The target was protein Hook homolog 3, in this sequence: MFNVESLERAELGESLLTWIQTFNVEAPCQTVEDLTNGVVMAQVLQKIDPAYFDENWLNRIKTEVGDNWRLKVSNLKKILKGILDYNHEILGQQINDFTLPDVNLIGEHADAAELGRMLQLILGCAVNCEQKQGFVC

The starting design was a 90-residue minibinder: SEERRARRKQLLAMLKALYRIAIAAARGEDGADLETLRDIYREMRRQAERRAAEDPDDAELLYRFSEAFKRFIEDGDLEAAREMRELLRQ

Structure prediction before any mutation:
Amino acid sequence: MFNVESLERAELGESLLTWIQTFNVEAPCQTVEDLTNGVVMAQVLQKIDPAYFDENWLNRIKTEVGDNWRLKVSNLKKILKGILDYNHEILGQQINDFTLPDVNLIGEHADAAELGRMLQLILGCAVNCEQKQGFVC
Amino acid sequence: SEERRARRKQLLAMLKALYRIAIAAARGEDGADLETLRDIYREMRRQAERRAAEDPDDAELLYRFSEAFKRFIEDGDLEAAREMRELLRQ
Repeated sequence: MFNVESLERAELGESLLTWIQTFNVEAPCQTVEDLTNGVVMAQVLQKIDPAYFDENWLNRIKTEVGDNWRLKVSNLKKILKGILDYNHEILGQQINDFTLPDVNLIGEHADAAELGRMLQLILGCAVNCEQKQGFVC
Repeated sequence: SEERRARRKQLLAMLKALYRIAIAAARGEDGADLETLRDIYREMRRQAERRAAEDPDDAELLYRFSEAFKRFIEDGDLEAAREMRELLRQ
């Protein structure tokens, strides 16, 4: 039997998914698998900083991906590049290459640990976003 | 308003994720290093200041959470962990 305190110790990944869901983006995000094609992540980044992650940036993300893992990885690479560039150009930070998520594992295998690492980078963008955006959009 | 309630809910969800990051780091799990955690609570403090006029309740939450987060990260203060959990129940 589980109690409320046991649920409060839920994995970091579940807390990150719950946070992502609060953005109420158009793409489905009920499960970890829903996140692996990158569409939700891109939509969340646009809500975090729409001036940087603008319509042109978002339009490069394929929304009809299906089960095509190569398209998933392609989207995730574009999103990761966007995150790294945002940190460098806007936040004045450089993310350590040794801690970068393996987007191939996310797109090909729905690897939960690597997905969590990618979601933490998105959380970092939200935490450190310029004064207009802050922690919430 | 509905917008303010949505912002509060989103803020609480973010803080819960940050609480879990702090716990993972304290357990020695793969998590943020200490300097990253310091950047986080410094930014929480800056956000509290920015919101003070327009969203004083959210600013107070951020301020108190950032203080507890700092004490937990820097001093290993277990009371601070409890304080964070209490703040998340609002």

The binder's first helix lay along a helical surface of the target, running past target Leu12, Ser15, Trp19 and Thr22 and over the hydrophobic Leu123 and Val127. Beside these was a target loop carrying Phe135 and Val136, which the binder's second and third helices also reached. All the structures and binding outcomes here were computed, and none was measured. Each mutant was built on the best design so far, the reference, and compared with it.

We begin in the first helix with Q10L/L11I. Binder Gln10 had hydrogen-bonded to target Thr22 and the Cys137 backbone, while binder Leu11 rested on target Phe135. Predicted affinity was far lower, and no reliable bound arrangement emerged. A leucine side chain cannot make glutamine's hydrogen bonds, which may have mattered, though the branching of isoleucine could also have contributed.

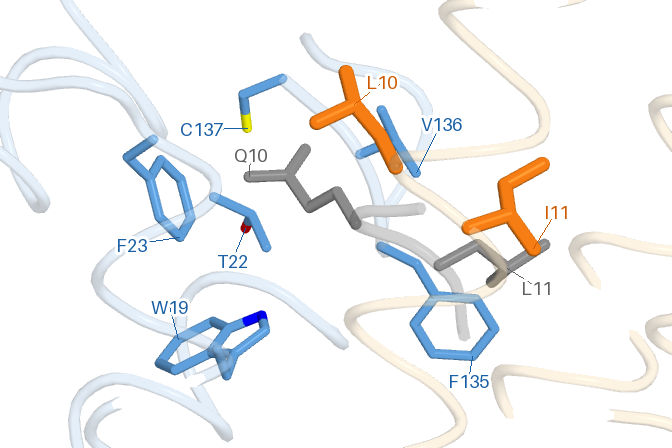
Q10L/L11I near target Thr22, Phe135 and Cys137, with old side chains gray, new ones orange and target residues blue. Each close-up shows one of several predicted models, with close polar atoms joined by dashes; some don't hold up in repeat predictions, and the text doesn't count them.

Q10F/Q47K replaced the same glutamine along with binder Gln47, which had grazed target Val127, Cys129 and Gly134. The modelled interface deteriorated sharply. The binder shifted, with its Phe10 against target Phe23, Phe135 and Val136 and its Lys47 hydrogen-bonded to the target Val127 backbone. The lost Gln10 bonds may have been costly, as may the new closeness of two positive charges, binder Arg27 and target Arg9.

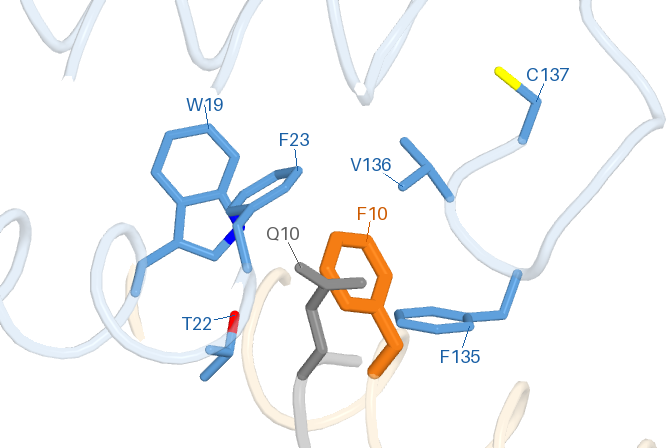
Q10F beside target Thr22, Phe23, Phe135 and Val136.

Q10W/E43F put aromatic rings in place of binder Gln10 and Glu43, the latter a neighbor of target Val127 and Asn128. This was predicted to be strongly deleterious. The binder could not be placed with confidence, so crowding by the large rings was only a possible explanation.

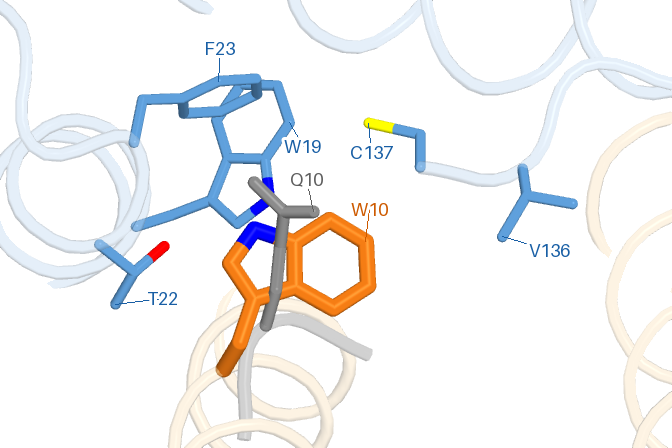
Q10W near target Trp19, Thr22 and Phe23.

L11A/A13L shortened binder Leu11, on target Phe135, and enlarged binder Ala13, on target Trp19. The pair was predicted to destabilize the complex greatly. Binder Leu13 reached target Thr18 as well as Trp19, and hydrogen bonds appeared elsewhere, but binder Ala11 scarcely met Phe135. Those gains apparently could not repay the lost hydrophobic packing.

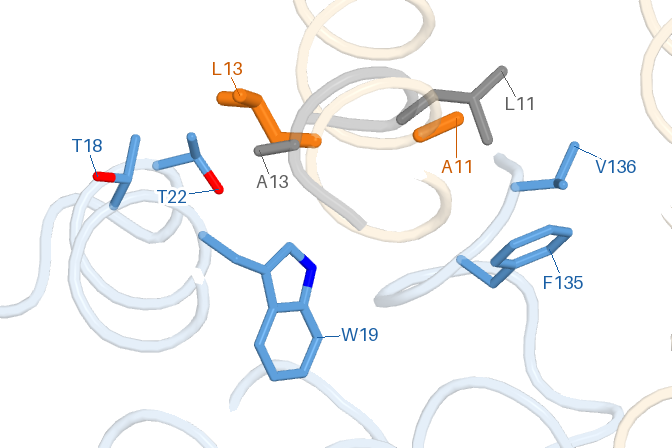
L11A/A13L with target Thr18, Trp19 and Phe135.

In A17G/R50M, binder Ala17 had sat against target Ser15, and binder Arg50 against target Gln131. Predicted affinity fell steeply, leaving no dependable complex to inspect. Glycine may have loosened the helix, and methionine may have been a poor partner for a polar stretch of loop.

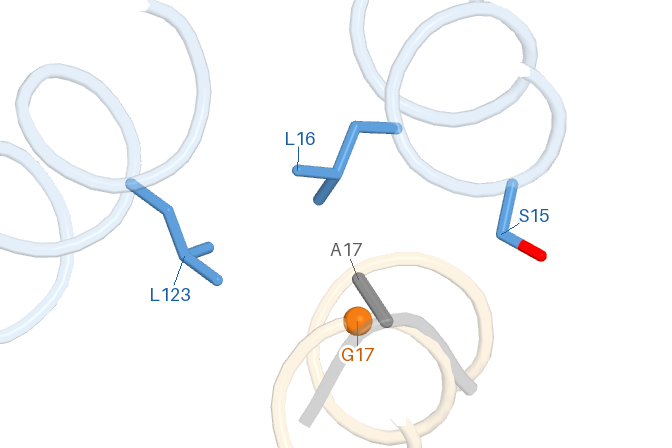
A17G beside target Ser15, Leu16 and Leu123.

Next came M14Y/I21Y. Binder Met14 had nestled among target Trp19, Leu123, Ala126 and Phe135, and binder Ile21 had touched target Leu12. The mutant was predicted to be highly deleterious and had no convincing placement. A rigid, hydroxyl-tipped ring may have fitted poorly where a flexible methionine had been, though either tyrosine could have been responsible.

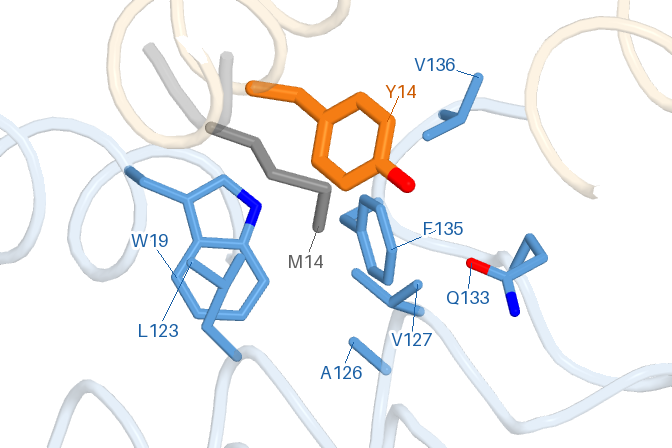
M14Y among target Trp19, Leu123, Ala126 and Phe135.

L18F/Q47M changed binder Leu18, which lay on target Leu123 and Val127, together with the lightly engaged binder Gln47. Predicted affinity was much lower. The binding geometry was uncertain, but one plausible reading was that phenylalanine needed more room than the target helix allowed.

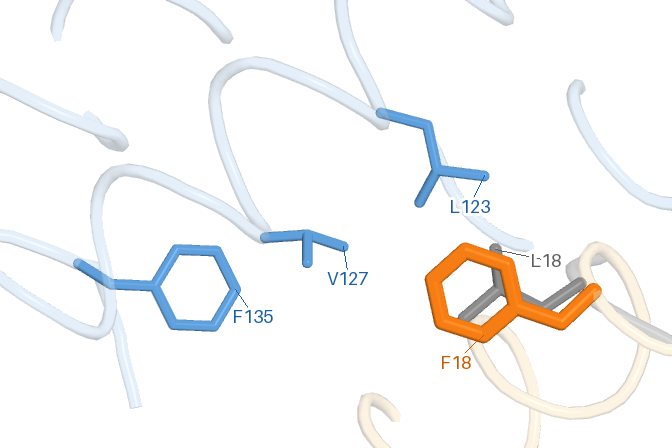
L18F facing target Leu123, Val127 and Phe135.

M14F/A17F placed rings at binder Met14, in the hydrophobic patch around target Trp19, and at binder Ala17, next to target Ser15. The modelled interface deteriorated severely, and no trustworthy arrangement remained. Two bulky groups a helical turn apart may have held the binder away from the surface.

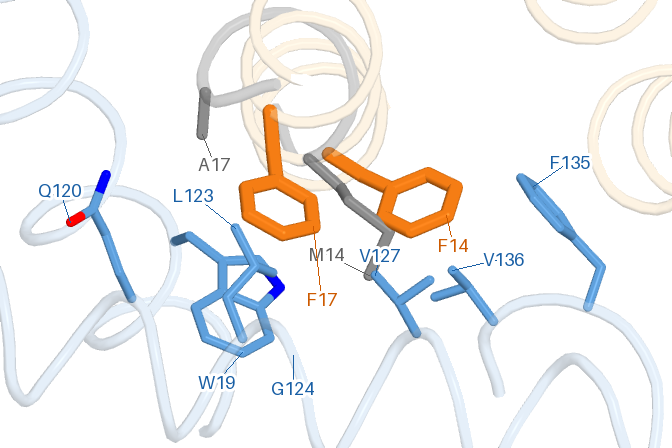
M14F/A17F with target Trp19, Gln120, Leu123 and Val127.

R7K/L18F exchanged binder Arg7, which leaned on target Val136, and again replaced the leucine over target Leu123 and Val127. It was predicted to destabilize the complex substantially, and the binder's position was unresolved. Two such results with different partner changes cast suspicion on Phe18, although it was never tested alone.

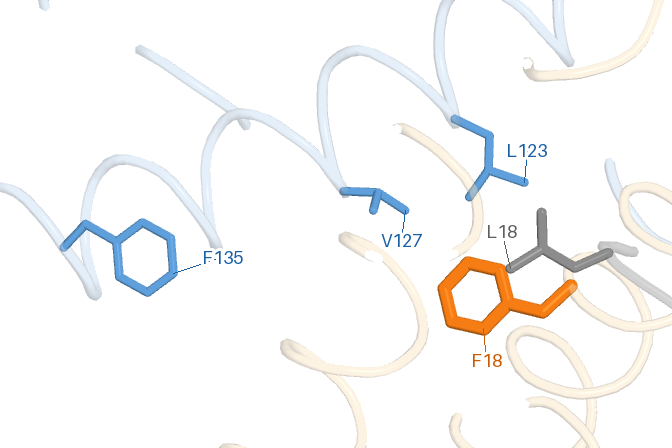
L18F next to target Leu123, Val127 and Phe135.

L11V/A13Y returned to the binder positions that touched target Phe135 and Trp19, respectively. Predicted affinity was lower. Binder Tyr13 spread across target Thr18, Trp19 and Thr22, but binder Val11 only brushed Phe135 and Val136, and binder Ala17 left target Ser15. Once more, extra contact at position 13 seemed not to compensate for a shorter side chain at 11.

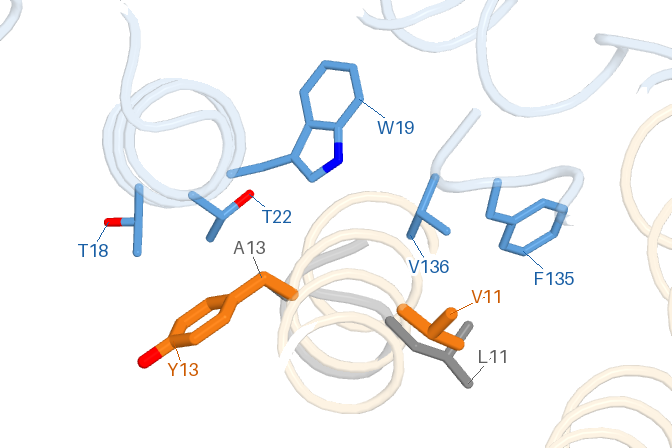
L11V/A13Y near target Thr18, Trp19, Thr22 and Phe135.

M14Q/R50E made binder position 14 polar, amid target Trp19, Leu123 and Phe135, and reversed the charge of binder Arg50, by target Gln131. The combination was predicted to be very deleterious, with no credible docking. Burying an amide, reversing the charge, or both could have been the cause.

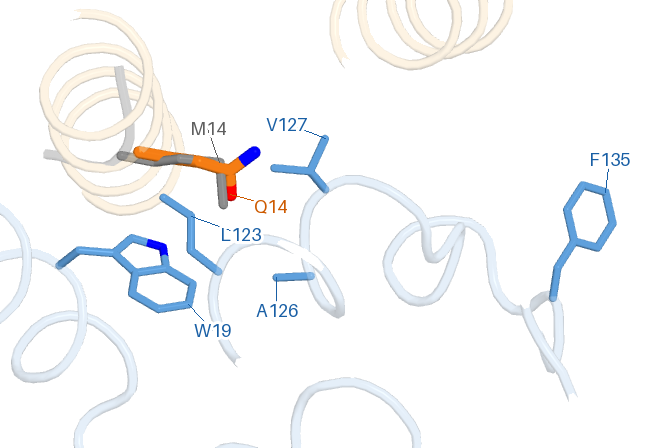
M14Q among target Trp19, Leu123, Val127 and Phe135.

R20H/D39R altered binder Arg20, which lay against target Leu12, and binder Asp39, which had no lasting target contact. The modelled interface improved, and this mutant became the reference. Binder His20 touched target Glu11 and Leu12, while binder Arg39 reached target Gln93 and Asn128. Binder Ile40 also gained target Val127, though binder Glu43 lost Asn128. Broader contact from both helices probably helped, but the credit could not be divided.

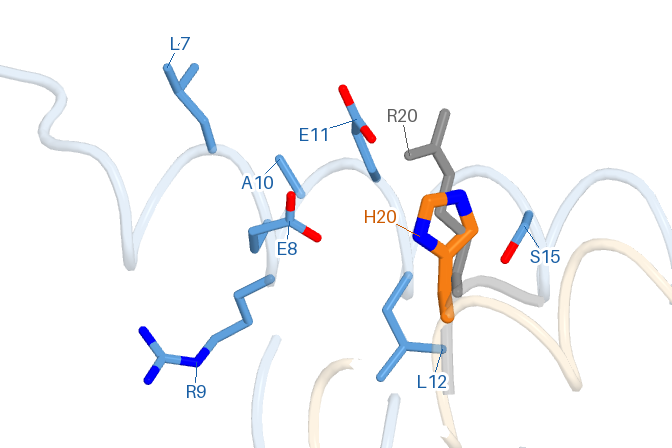
R20H beside target Glu8, Glu11 and Leu12.

With those changes carried forward, M14Q/L62I replaced binder Met14, now on target Trp19, Leu123, Val127 and Phe135, and binder Leu62, which met Phe135 from the third helix. Predicted affinity dropped. Binder Gln14 kept its other neighbors, but neither new residue held Phe135, and packing elsewhere on target Leu16, Val127 and Val136 was lost. Uncovering the Phe135 ring was a likely cost.

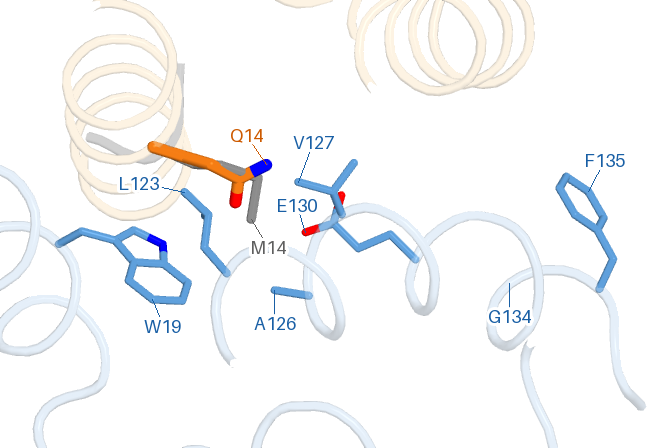
M14Q with target Trp19, Leu123, Val127 and Phe135.

In Q10M/K16L, binder Gln10 had been bonded to target Thr22 and the Cys137 backbone, while binder Lys16 had hardly reached target Ser15. The modelled interface deteriorated. Binder Met10 lay against target Thr22, Phe23 and Cys137, and binder Leu16 against Ser15. Nonpolar contact was perhaps an inadequate substitute for the hydrogen bonds.

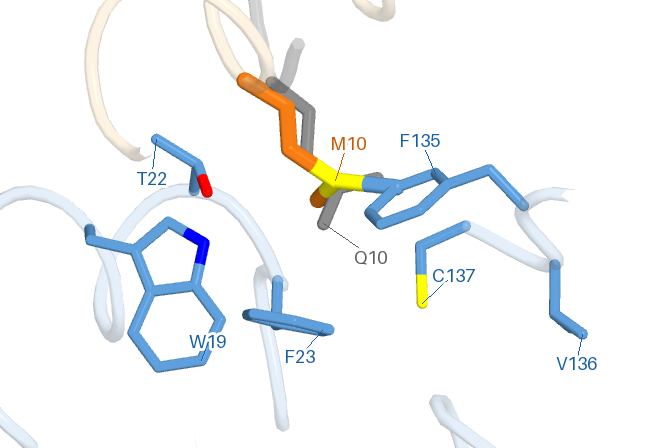
Q10M near target Thr22, Phe23 and Cys137.

L15M/L18V changed binder Leu15, which had no regular target partner, and binder Leu18, which spanned target Leu123 and Val127. Predicted affinity was far lower. Binder Met15 stayed off the target, binder Val18 kept only Leu123, and contacts with target Leu16, Val136 and Cys137 disappeared elsewhere. Valine's shorter reach and weaker helix preference may explain this, although Met15 could have disturbed the binder's own packing.

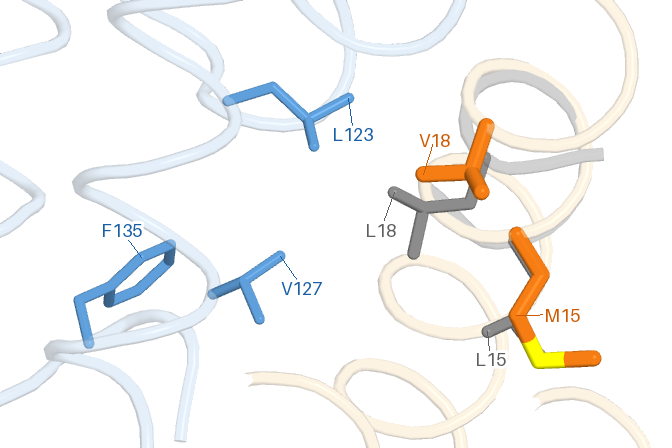
L15M/L18V with target Leu123, Val127 and Phe135.

I40F/E43G involved two residues of the binder's second helix, Ile40 and Glu43, both touching target Val127. It was predicted to stabilize the complex and became the new reference. Binder Phe40 covered target Leu123, Gly124 and Val127, while binder Gly43 made only glancing contact. New hydrogen bonds joined binder Arg46 to target Asn128 and binder Gln47 to the target Ala126 backbone, although packing on target Val136 and the bond to Cys137 were lost. The ring may have filled the space over Gly124, with the smaller residue at 43 letting the helix settle closer.

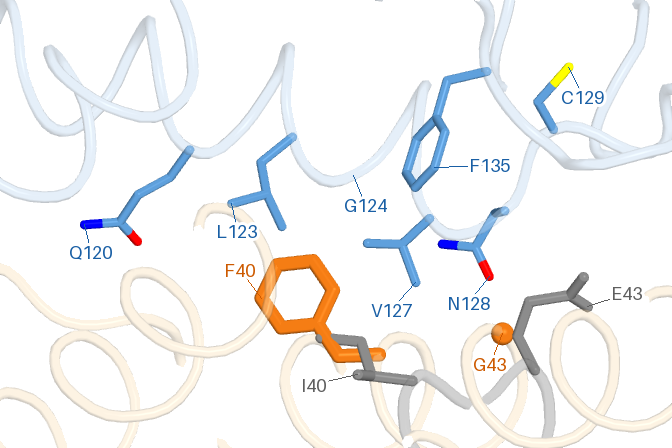
I40F/E43G against target Leu123, Gly124, Val127 and Asn128.

On that background, L18I/A32E changed binder Leu18, now resting on target Leu123, and binder Ala32, a loop residue skimming target Gln120. The pair was predicted to be neutral and was not kept. Binder Ile18 retained Leu123, and binder Glu32 hydrogen-bonded to Gln120 as the backbone of binder Asp30 let go of it. One bond seemed simply to replace another.

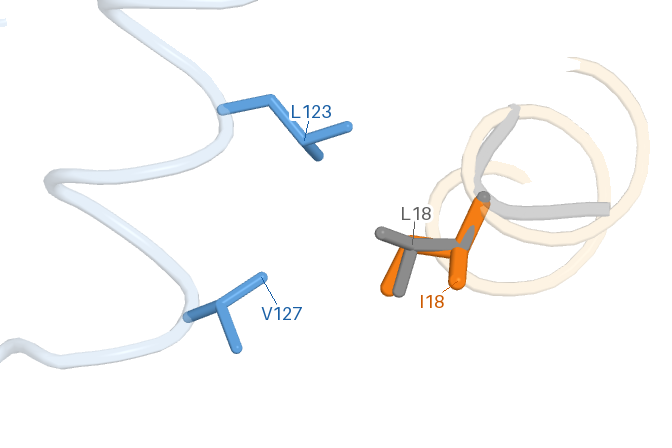
L18I beside target Leu123 and Val127.

Q10R/M14Q replaced binder Gln10, then bonded to target Thr22 and touching Phe23 and Phe135, and binder Met14, on target Trp19, Leu123, Val127 and Phe135. Predicted affinity was essentially unchanged, so the reference stood. Binder Arg10 hydrogen-bonded to the Thr22 backbone, and binder Gln14 kept Trp19 and Val127. Binder Arg46 gained a salt bridge to target Glu130, while binder Arg50 lost its bond to the target Gln131 backbone. The new polar contacts may have offset the reduced packing.

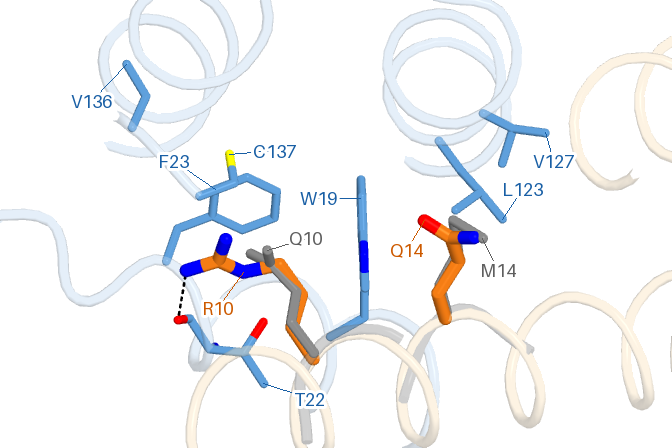
Q10R/M14Q with target Trp19, Thr22, Val127 and Cys137.

The best design of the series was therefore R20H/D39R/I40F/E43G, with a confidently modelled interface and a predicted affinity far higher than that of the start.

Its sequence was: SEERRARRKQLLAMLKALYHIAIAAARGEDGADLETLRRFYRGMRRQAERRAAEDPDDAELLYRFSEAFKRFIEDGDLEAAREMRELLRQ

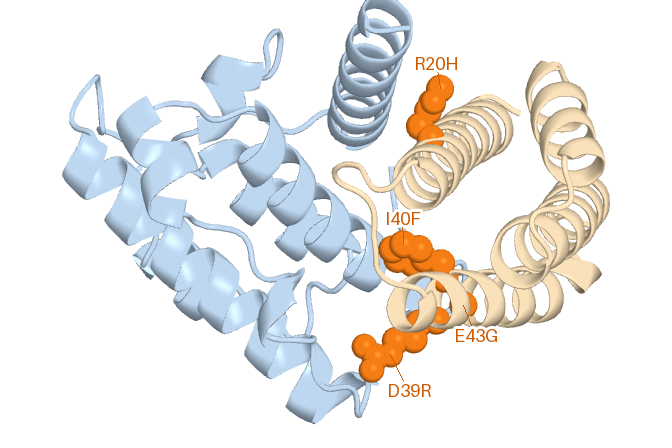
The whole final complex, with the target pale blue, the binder pale orange and the side chains of R20H/D39R/I40F/E43G as orange spheres.

So what did this target want from a binder? Changes always came in pairs, so preferences at single positions remain inferences. The predictions favored a hydrophobic center over target Trp19, Leu123, Val127 and Phe135, supplied by a flexible methionine at binder position 14, leucine or isoleucine at 18, and phenylalanine at 40 accompanied by glycine at 43. They also favored keeping binder Leu11 and Leu62, with small alanines at 13 and 17.

Around that center, they favored polar partners. Binder position 10 did best with a side chain able to hydrogen-bond to target Thr22. Binder His20 and Arg27 engaged target Glu8, binder Arg39 reached target Gln93, and binder Arg46, Gln47 and Arg50 hydrogen-bonded along the target stretch from Ala126 to Gln131.

The predictions disfavored mutants with aromatic rings at binder positions 14, 17, 18 or 21, nonpolar replacements at 10, shorter side chains at 11 or 18, or the loss of Arg50. Glutamine at 14 was tolerated in only one setting. Overall, they favored preserving the close fit of the first helix while extending contact from the second.